Designing an antibody Fv against a Clostridium CXXX repeat peptide modification system protein

This site asks a binder to cover greasy side chains while satisfying the charges scattered among them. It lies on a CXXX repeat peptide modification system protein from Clostridium, where mostly helical segments place aromatic and aliphatic residues beside lysines and carboxylates. Burying the former is generally favorable, whereas burying the latter without a partner is costly. All structures and binding effects described here come from computation, not measurement.

Target sequence: MHKKILVKIKNEETNIIQNLYDKIYYLKQLESLFNKDEENWFKTKLSQDFDDIDKSISNWWQDITSKYNLDNTIIEKYYLSFEDSTIYLTN

Starting Fv: VH: QVQLQESGPGLVKPSQTLSLTCSFSGFSLLDFDTTVGWIRQPSGKGLEWLAHIVLFKGKFYNPSLKSRLTISKDTSKNQVSLKITSVTAADTAVYFCARSEENDPGFDDWGQGTLVTVSS VL: DIQMTQSTSSLSASVGDRVTITCRASQDIGDYLSWYQQKPGKAVKLLIYYAHDLQSGVPSRFSGSGSGTDYTLTISSLQQEDFATYFCLQNYLAPYTFGQGTKLEIK

Structure prediction before any mutation:
Amino acid sequence: MHKKILVKIKNEETNIIQNLYDKIYYLKQLESLFNKDEENWFKTKLSQDFDDIDKSISNWWQDITSKYNLDNTIIEKYYLSFEDSTIYLTN
Amino acid sequence: QVQLQESGPGLVKPSQTLSLTCSFSGFSLLDFDTTVGWIRQPSGKGLEWLAHIVLFKGKFYNPSLKSRLTISKDTSKNQVSLKITSVTAADTAVYFCARSEENDPGFDDWGQGTLVTVSS
Amino acid sequence: DIQMTQSTSSLSASVGDRVTITCRASQDIGDYLSWYQQKPGKAVKLLIYYAHDLQSGVPSRFSGSGSGTDYTLTISSLQQEDFATYFCLQNYLAPYTFGQGTKLEIK
Repeated sequence: MHKKILVKIKNEETNIIQNLYDKIYYLKQLESLFNKDEENWFKTKLSQDFDDIDKSISNWWQDITSKYNLDNTIIEKYYLSFEDSTIYLTN
Repeated sequence: QVQLQESGPGLVKPSQTLSLTCSFSGFSLLDFDTTVGWIRQPSGKGLEWLAHIVLFKGKFYNPSLKSRLTISKDTSKNQVSLKITSVTAADTAVYFCARSEENDPGFDDWGQGTLVTVSS
Repeated sequence: DIQMTQSTSSLSASVGDRVTITCRASQDIGDYLSWYQQKPGKAVKLLIYYAHDLQSGVPSRFSGSGSGTDYTLTISSLQQEDFATYFCLQNYLAPYTFGQGTKLEIK
């Protein structure tokens, strides 16, 4: 099934969320460097940072769907391609 | 190796709040493209989707119960929780947590379920 | 909300039979349909996703067909371990909704 093109957004809008994804990748790399000690402040800090970024990305999606008049009820089916700054409907 | 385990109170009195916890192993809430949700089944009846959390997209609730449901996650404990307020006998069911990967179909891993009975 | 109807609540068949279970959606769901098997005391098992695709580890006697609003699960040669309740699920639009189930009883 082809991805359906919904809207092309601004490169600066893509850069915002791409920076957030870059932070997620760094956190995943940091996680791989330690064992999972429940008393470890490092694990707690990683989880808090992840949750903050998760919320930031969720807010970005809310803002973008509002700005471009996209249907919020199917937001979970939207996909952003960083290469062409285009939002697709998946599946 | 993916496993989900529900934990709940077993018995709850009417009008109280039902609290459930799903604990996972074999995957993490830090893993990309993960959805975790709750489904229930009253005895001898069908399955009812309650709520799920979609990573990076937020929380989604069955509108028929929305005012009574709260789904939340605890990333450091690798857990997802559900609360249902003001329970009645109609909330007596087996409660399942289940996982779906983003862009994958359906719920591909389920817990075994936990029975919750609402009785005075 | 999208309603999913399994018109048969109970079905009896013998080992070796070909069995079909149907599921109808109240609107076109674009093949966003999956089939589940439930046995007492066991975790629910995903069988078919995207209406036609067999989940890893599921026997090849299970298959899915249909499109639009009408979907079918087929068991080509029924085995004793296939006695269970079968549900369809639409995951096209939230709230995700299940069919009411079809209980397959072995004669």

Numbering runs sequentially along each chain and follows no antibody scheme. Each mutant is made from the incumbent, the best design so far, and compared with it.

At the start, heavy-chain Leu30, Phe32, Leu55 and Phe56 cover a patch that includes target Tyr21, Ile24, Tyr25, Phe50 and Ile57. Heavy-chain Asp31 pairs with target Lys28, and heavy-chain Lys73, in the framework, with target Asp51 and Asp54. The light chain meets target Glu76, Lys77, Thr90 and Asn91.

Heavy-chain L30Y+L55K + light-chain Y32Q yields a binder predicted to grip the target less firmly than the incumbent. The new Tyr30 keeps leucine's contacts and adds hydrogen bonds to target Ser47, but Lys55 only grazes target Phe50, which leucine lay against. Light-chain Gln32 trades the tyrosine's bonds to target Thr90 and Asn91 for one to Lys77. The losses apparently outweigh the new polar contacts.

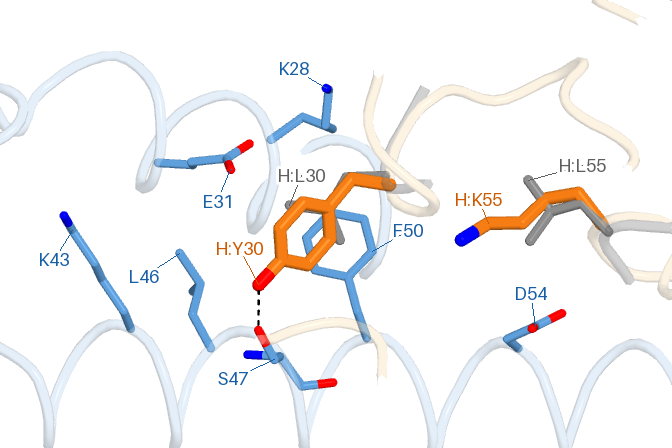
Heavy-chain L30Y+L55K near target Glu31, Ser47, Phe50 and Asp54, with old side chains gray, new ones orange and target residues blue. These views use one predicted model apiece and draw its polar contacts as dashes; only those that persist from model to model count as bonds in the text.

With heavy-chain F32E+F56W+F60G + light-chain Y32H, the binder is expected to hold the target far less firmly. The model cannot place it reliably, so its contacts are unknown. Heavy-chain position 32 swaps a ring lying on target Ile24 and Tyr25 for a charge, position 56 grows bulkier, and position 60 loses the side chain that met target Ile75. Any of these could contribute.

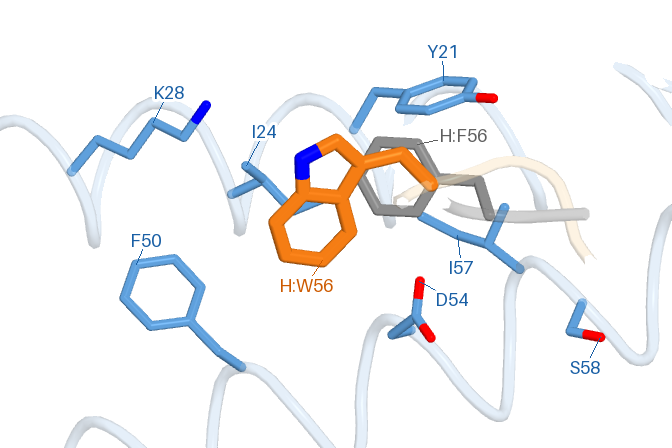
Heavy-chain F56W near target Tyr21, Ile24, Asp54 and Ile57.

Our model estimates that heavy-chain D31S+F32S+G58D + light-chain Y96F greatly diminishes binding. No dependable arrangement of the complex emerges. The mutations remove the carboxylate that paired with target Lys28, the ring on Ile24 and Tyr25, and the hydroxyl that bonded to Glu76. They also put a charge beside target Ser58, where glycine took little room.

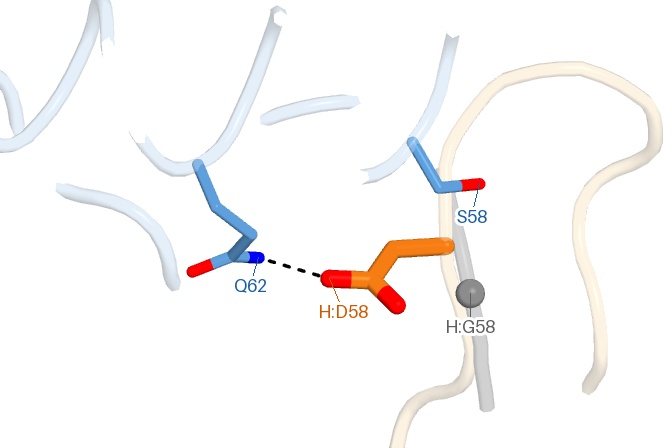
Heavy-chain G58D near target Ser58 and Gln62.

Heavy-chain D31E+F56Q+F60K + light-chain N91G gives a much weaker predicted grip. The longer Glu31 fails to keep the salt bridge to target Lys28. Gln56 still reaches target Tyr21 and Ile57 but gives up Ile24 and Asp54, suggesting that an amide fills this spot less well than a ring. Lys60 gains a salt bridge to target Glu76, and light-chain Gly91 keeps its backbone bond to target Lys77.

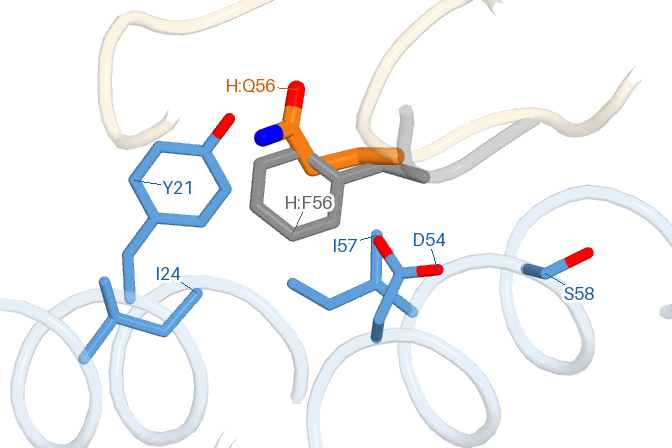
Heavy-chain F56Q near target Tyr21, Ile24, Ile57 and Ser58.

With heavy-chain L30T+L55S+K57P+F60K, the modelled hold is far weaker. The binder's position is too uncertain to read contacts from. One suspect is Pro57: the lysine it replaces lay along target Trp61 and bonded to the backbone of Ile75 and Tyr78, while proline lacks that reach and constrains the loop. Its effect cannot be separated from the others.

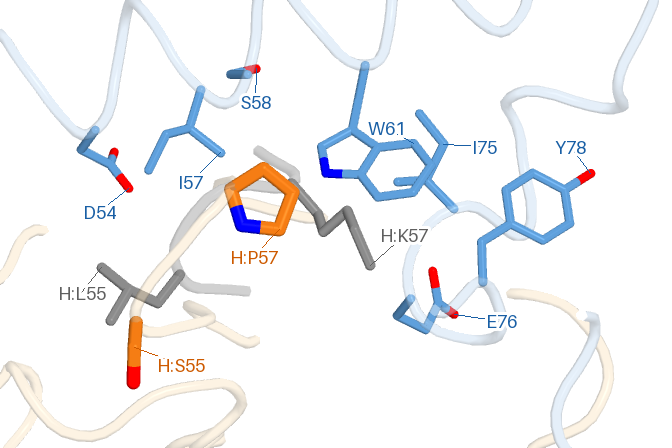
Heavy-chain K57P+L55S near target Asp54, Trp61, Ile75 and Tyr78.

Heavy-chain D31A+G58R + light-chain Y92F is estimated to cut binding sharply. Again the model finds no trustworthy placement. Alanine cannot pair with target Lys28, and arginine may crowd the space next to target Ser58. The replaced light-chain Tyr92 only brushed target Lys77.

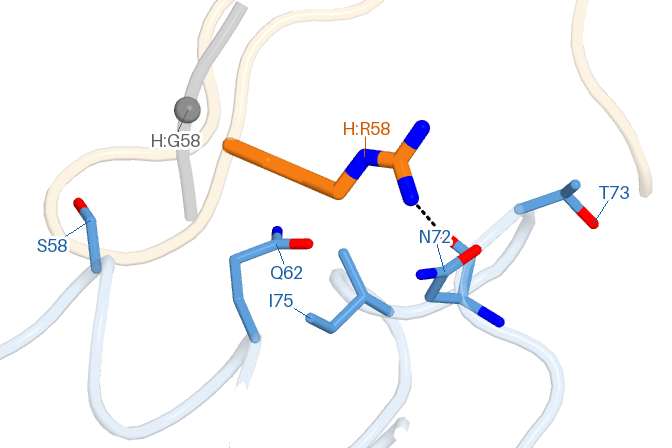
Heavy-chain G58R near target Ser58, Gln62 and Ile75.

Heavy-chain L30F+L55T+F60K yields a binder predicted to grip more firmly, and it becomes the incumbent. Phe30 lies against target Ile24, Phe50 and Asp54, and its backbone bonds to Lys28. Lys60 exchanges a nonpolar contact with target Ile75 for a salt bridge to Glu76 and a bond to the Thr73 backbone, a plausible fit for an amine beside an acid. These gains seem to offset Thr55 leaving target Phe50 and heavy-chain Phe32 leaving Ile24 and Tyr25. F60K also occurs in much weaker mutants, so it is no guarantee of a gain.

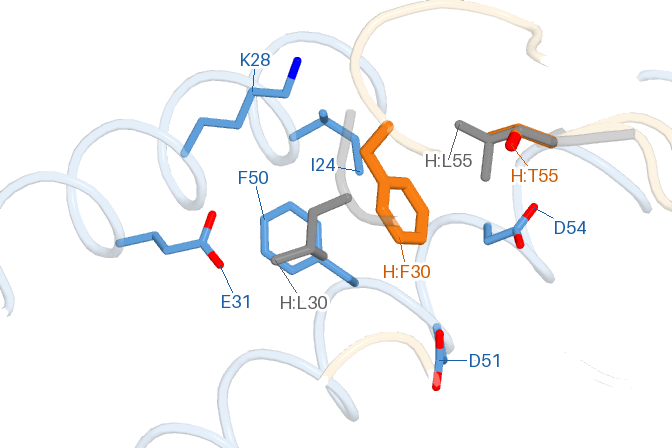
Heavy-chain L30F+L55T near target Ile24, Lys28, Phe50 and Asp54.

With heavy-chain F56L+D104T + light-chain Y32R+L93F, the binder is computed to hold much less firmly. It shifts on the target, although Leu56 keeps the ring's nonpolar partners. Electrostatics offers a likely explanation: heavy-chain Thr104 drops the salt bridge that aspartate makes to target Lys77 in the incumbent, while light-chain Arg32 brings a positive charge close to that same lysine.

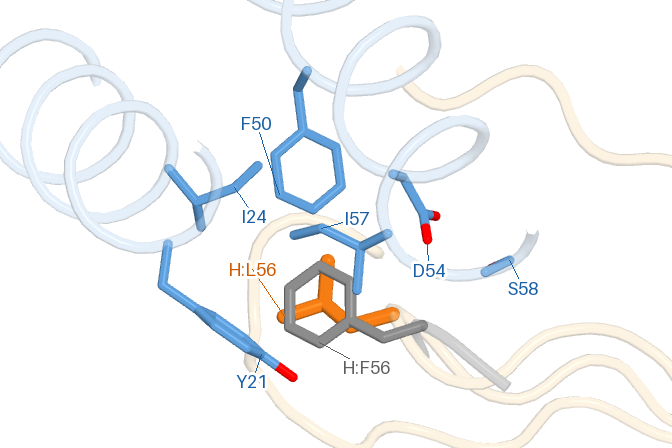
Heavy-chain F56L near target Tyr21, Ile24, Phe50 and Ile57.

Our model estimates that heavy-chain F30W+D31N + light-chain Y92T+Y96Q diminishes binding. Trp30 spreads over target Leu27, Lys28, Glu31, Leu46, Ser47 and Phe50, but Asn31 loses the salt bridge to Lys28. In the light chain, Thr92 scarcely reaches target Ile74 and Gln96 no longer bonds to Lys77. The tryptophan's broad coverage does not appear to make up for these losses.

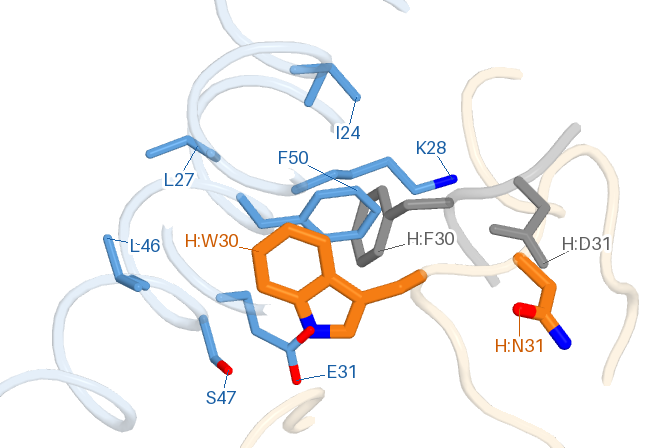
Heavy-chain F30W+D31N near target Leu27, Lys28, Leu46 and Phe50.

Heavy-chain F30T+G58A + light-chain L93A+A94T gives a firmer predicted grip, and this mutant takes over as the incumbent. Thr30 retains target Phe50 and the backbone bond to Lys28, while heavy-chain Phe32 regains Ile24 and Tyr25, perhaps because its neighbor is smaller. Ala58 touches the target only lightly. Light-chain Ala93 stays against target Thr73, and Thr94 adds hydrogen bonds to that residue's backbone, where alanine had no lasting contact. The gain comes despite losing the salt bridge from heavy-chain Asp31 to target Lys28.

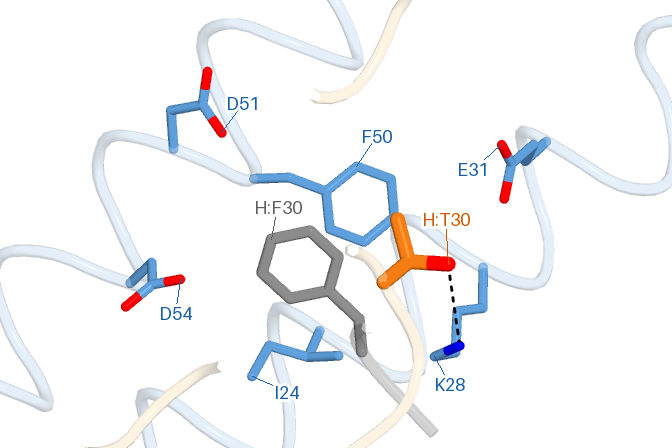
Heavy-chain F30T near target Ile24, Lys28 and Phe50.

With heavy-chain F56Y + light-chain Y32F+Y96K, the binder is expected to hold about as firmly as the incumbent, which stays. Tyr56 reproduces phenylalanine's contacts with target Ile24, Asp54 and Ile57. Light-chain Phe32 still rests on target Lys77 and Asn91 but loses the bond to Thr90, and Lys96 finds no stable partner. The salt bridges to target Glu76 and Lys77 also disappear. New heavy-chain contacts with target Asn72, Ile75 and Glu76 may compensate.

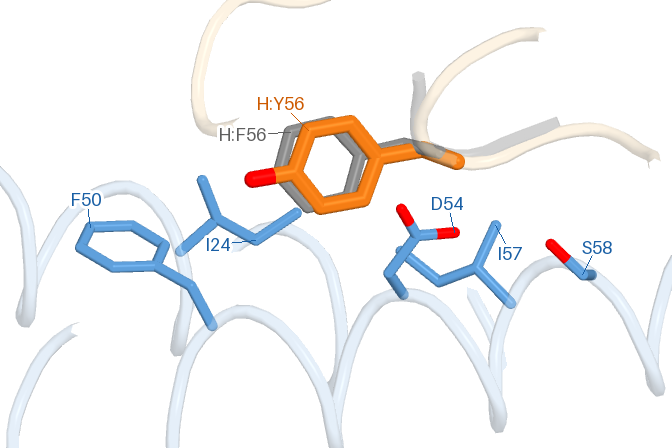
Heavy-chain F56Y near target Ile24, Asp54 and Ile57.

Heavy-chain D31E+K60Y + light-chain G30N is estimated to lower binding greatly. Tyr60 hydrogen-bonds to target Glu76 but gives up lysine's salt bridge there and its bond to the Asn72 backbone. Light-chain Tyr92 and Ala93 also come away from target Ile74 and Thr73. Neither heavy-chain Glu31 nor light-chain Asn30 engages the target appreciably, so a looser hold around target residues 72 to 76 is a plausible cause.

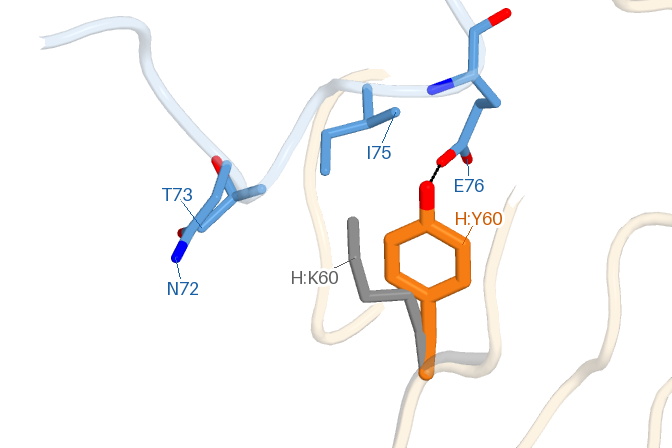
Heavy-chain K60Y near target Asn72, Thr73 and Glu76.

Heavy-chain F32L+T55A+K57Y + light-chain N91R yields a far weaker predicted grip. The model settles on no credible complex. Heavy-chain Leu32 removes the ring on target Tyr21, Ile24 and Tyr25, and Tyr57 replaces the flexible lysine that reached Trp61 and Tyr78. Light-chain Arg91 adds positive charge at a position whose backbone bonded to target Lys77. Which matters most is unclear.

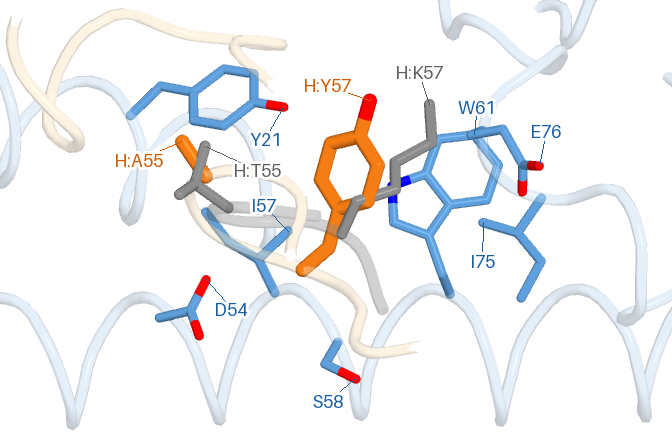
Heavy-chain K57Y+T55A near target Asp54, Ser58, Trp61 and Glu76.

With heavy-chain F56Y + light-chain Y32F+A93I+T94I, the computed hold is much weaker. F56Y+Y32F also appear in the mutant that roughly matched the incumbent, which points suspicion at the isoleucines. Ile93 makes only glancing contact with target Thr73 and Ile74, and Ile94 touches Thr73 without threonine's hydrogen bonds. Their bulk may keep the two backbones apart.

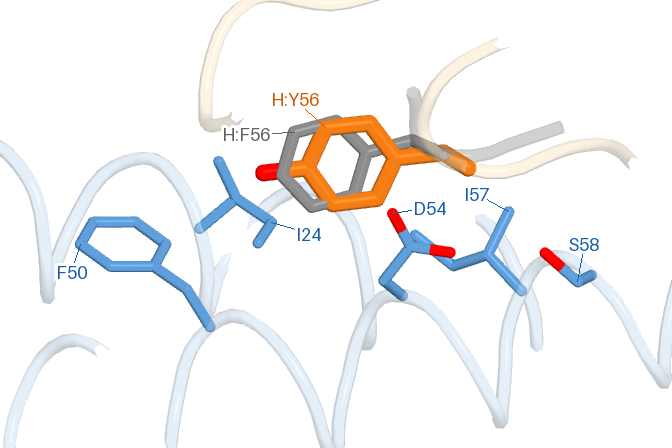
Heavy-chain F56Y near target Ile24, Phe50, Asp54 and Ile57.

Our model estimates that heavy-chain T30A + light-chain Y92F+T94S greatly diminishes binding. Ala30 still touches target Phe50 but loses the backbone bond to Lys28. Light-chain Phe92 leaves target Ile74 and bonds to Lys77 through its backbone, while Ser94 keeps only the backbone-to-backbone link with Thr73. These modest changes do not fully explain so large a drop.

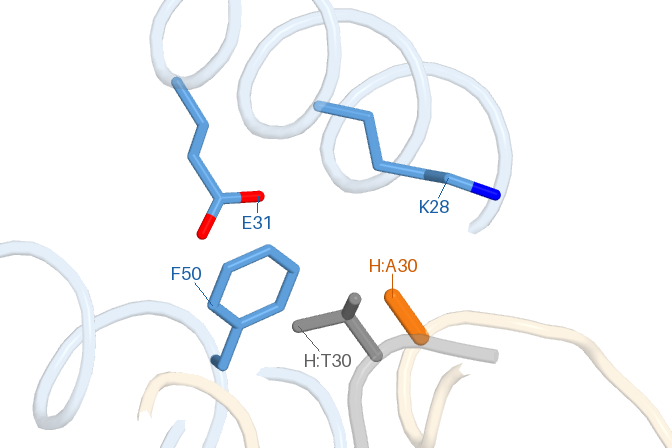
Heavy-chain T30A near target Lys28, Glu31 and Phe50.

The best design overall carries heavy-chain L30T+L55T+G58A+F60K + light-chain L93A+A94T. It is predicted to bind far better than the starting Fv, and its interface is modelled with confidence.

Final Fv: VH: QVQLQESGPGLVKPSQTLSLTCSFSGFSLTDFDTTVGWIRQPSGKGLEWLAHIVTFKAKKYNPSLKSRLTISKDTSKNQVSLKITSVTAADTAVYFCARSEENDPGFDDWGQGTLVTVSS VL: DIQMTQSTSSLSASVGDRVTITCRASQDIGDYLSWYQQKPGKAVKLLIYYAHDLQSGVPSRFSGSGSGTDYTLTISSLQQEDFATYFCLQNYATPYTFGQGTKLEIK

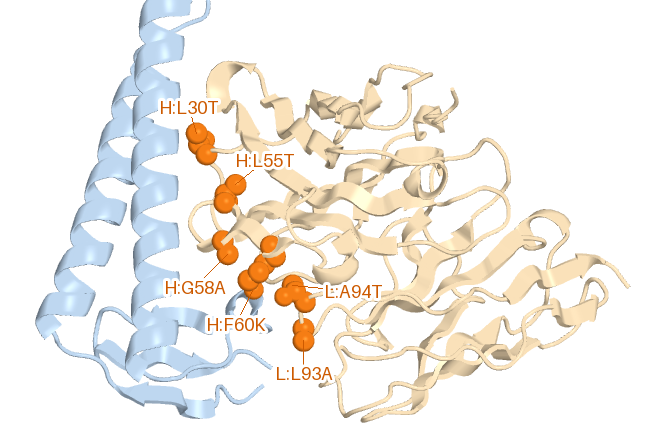
The whole final complex, with the target pale blue, the binder pale orange and side chains that differ from the start as orange spheres.

Because mutations come in groups, the preferences at single positions are inferences. On the nonpolar patch, the predictions favor aromatic rings: heavy-chain Phe32 on target Tyr21, Ile24 and Tyr25, and phenylalanine, or possibly tyrosine, at heavy-chain 56 on Ile24 and Ile57. Heavy-chain 30 need not be large, since threonine touches target Phe50 and keeps the backbone bond to Lys28. Heavy-chain 58 appears best kept small and uncharged.

At the charged residues, the predictions favor heavy-chain Lys60 beside target Glu76, Asp104 beside target Lys77, and the never-mutated Lys73 beside target Asp51 and Asp54. Heavy-chain Lys57 is worth keeping for its reach to target Trp61 and the Tyr78 backbone. In the light chain, they favor an aromatic residue at 32 against target Lys77 and Asn91, Tyr92 on Ile74, and alanine at 93 with threonine at 94 along Thr73.

They argue against arginine near target Lys77, isoleucines at light-chain 93 and 94, and giving up the rings at heavy-chain 32 and 56. Every mutant that replaces heavy-chain Asp31 is also predicted to bind more weakly, so retaining it is the cautious choice, even though the best design lacks its salt bridge.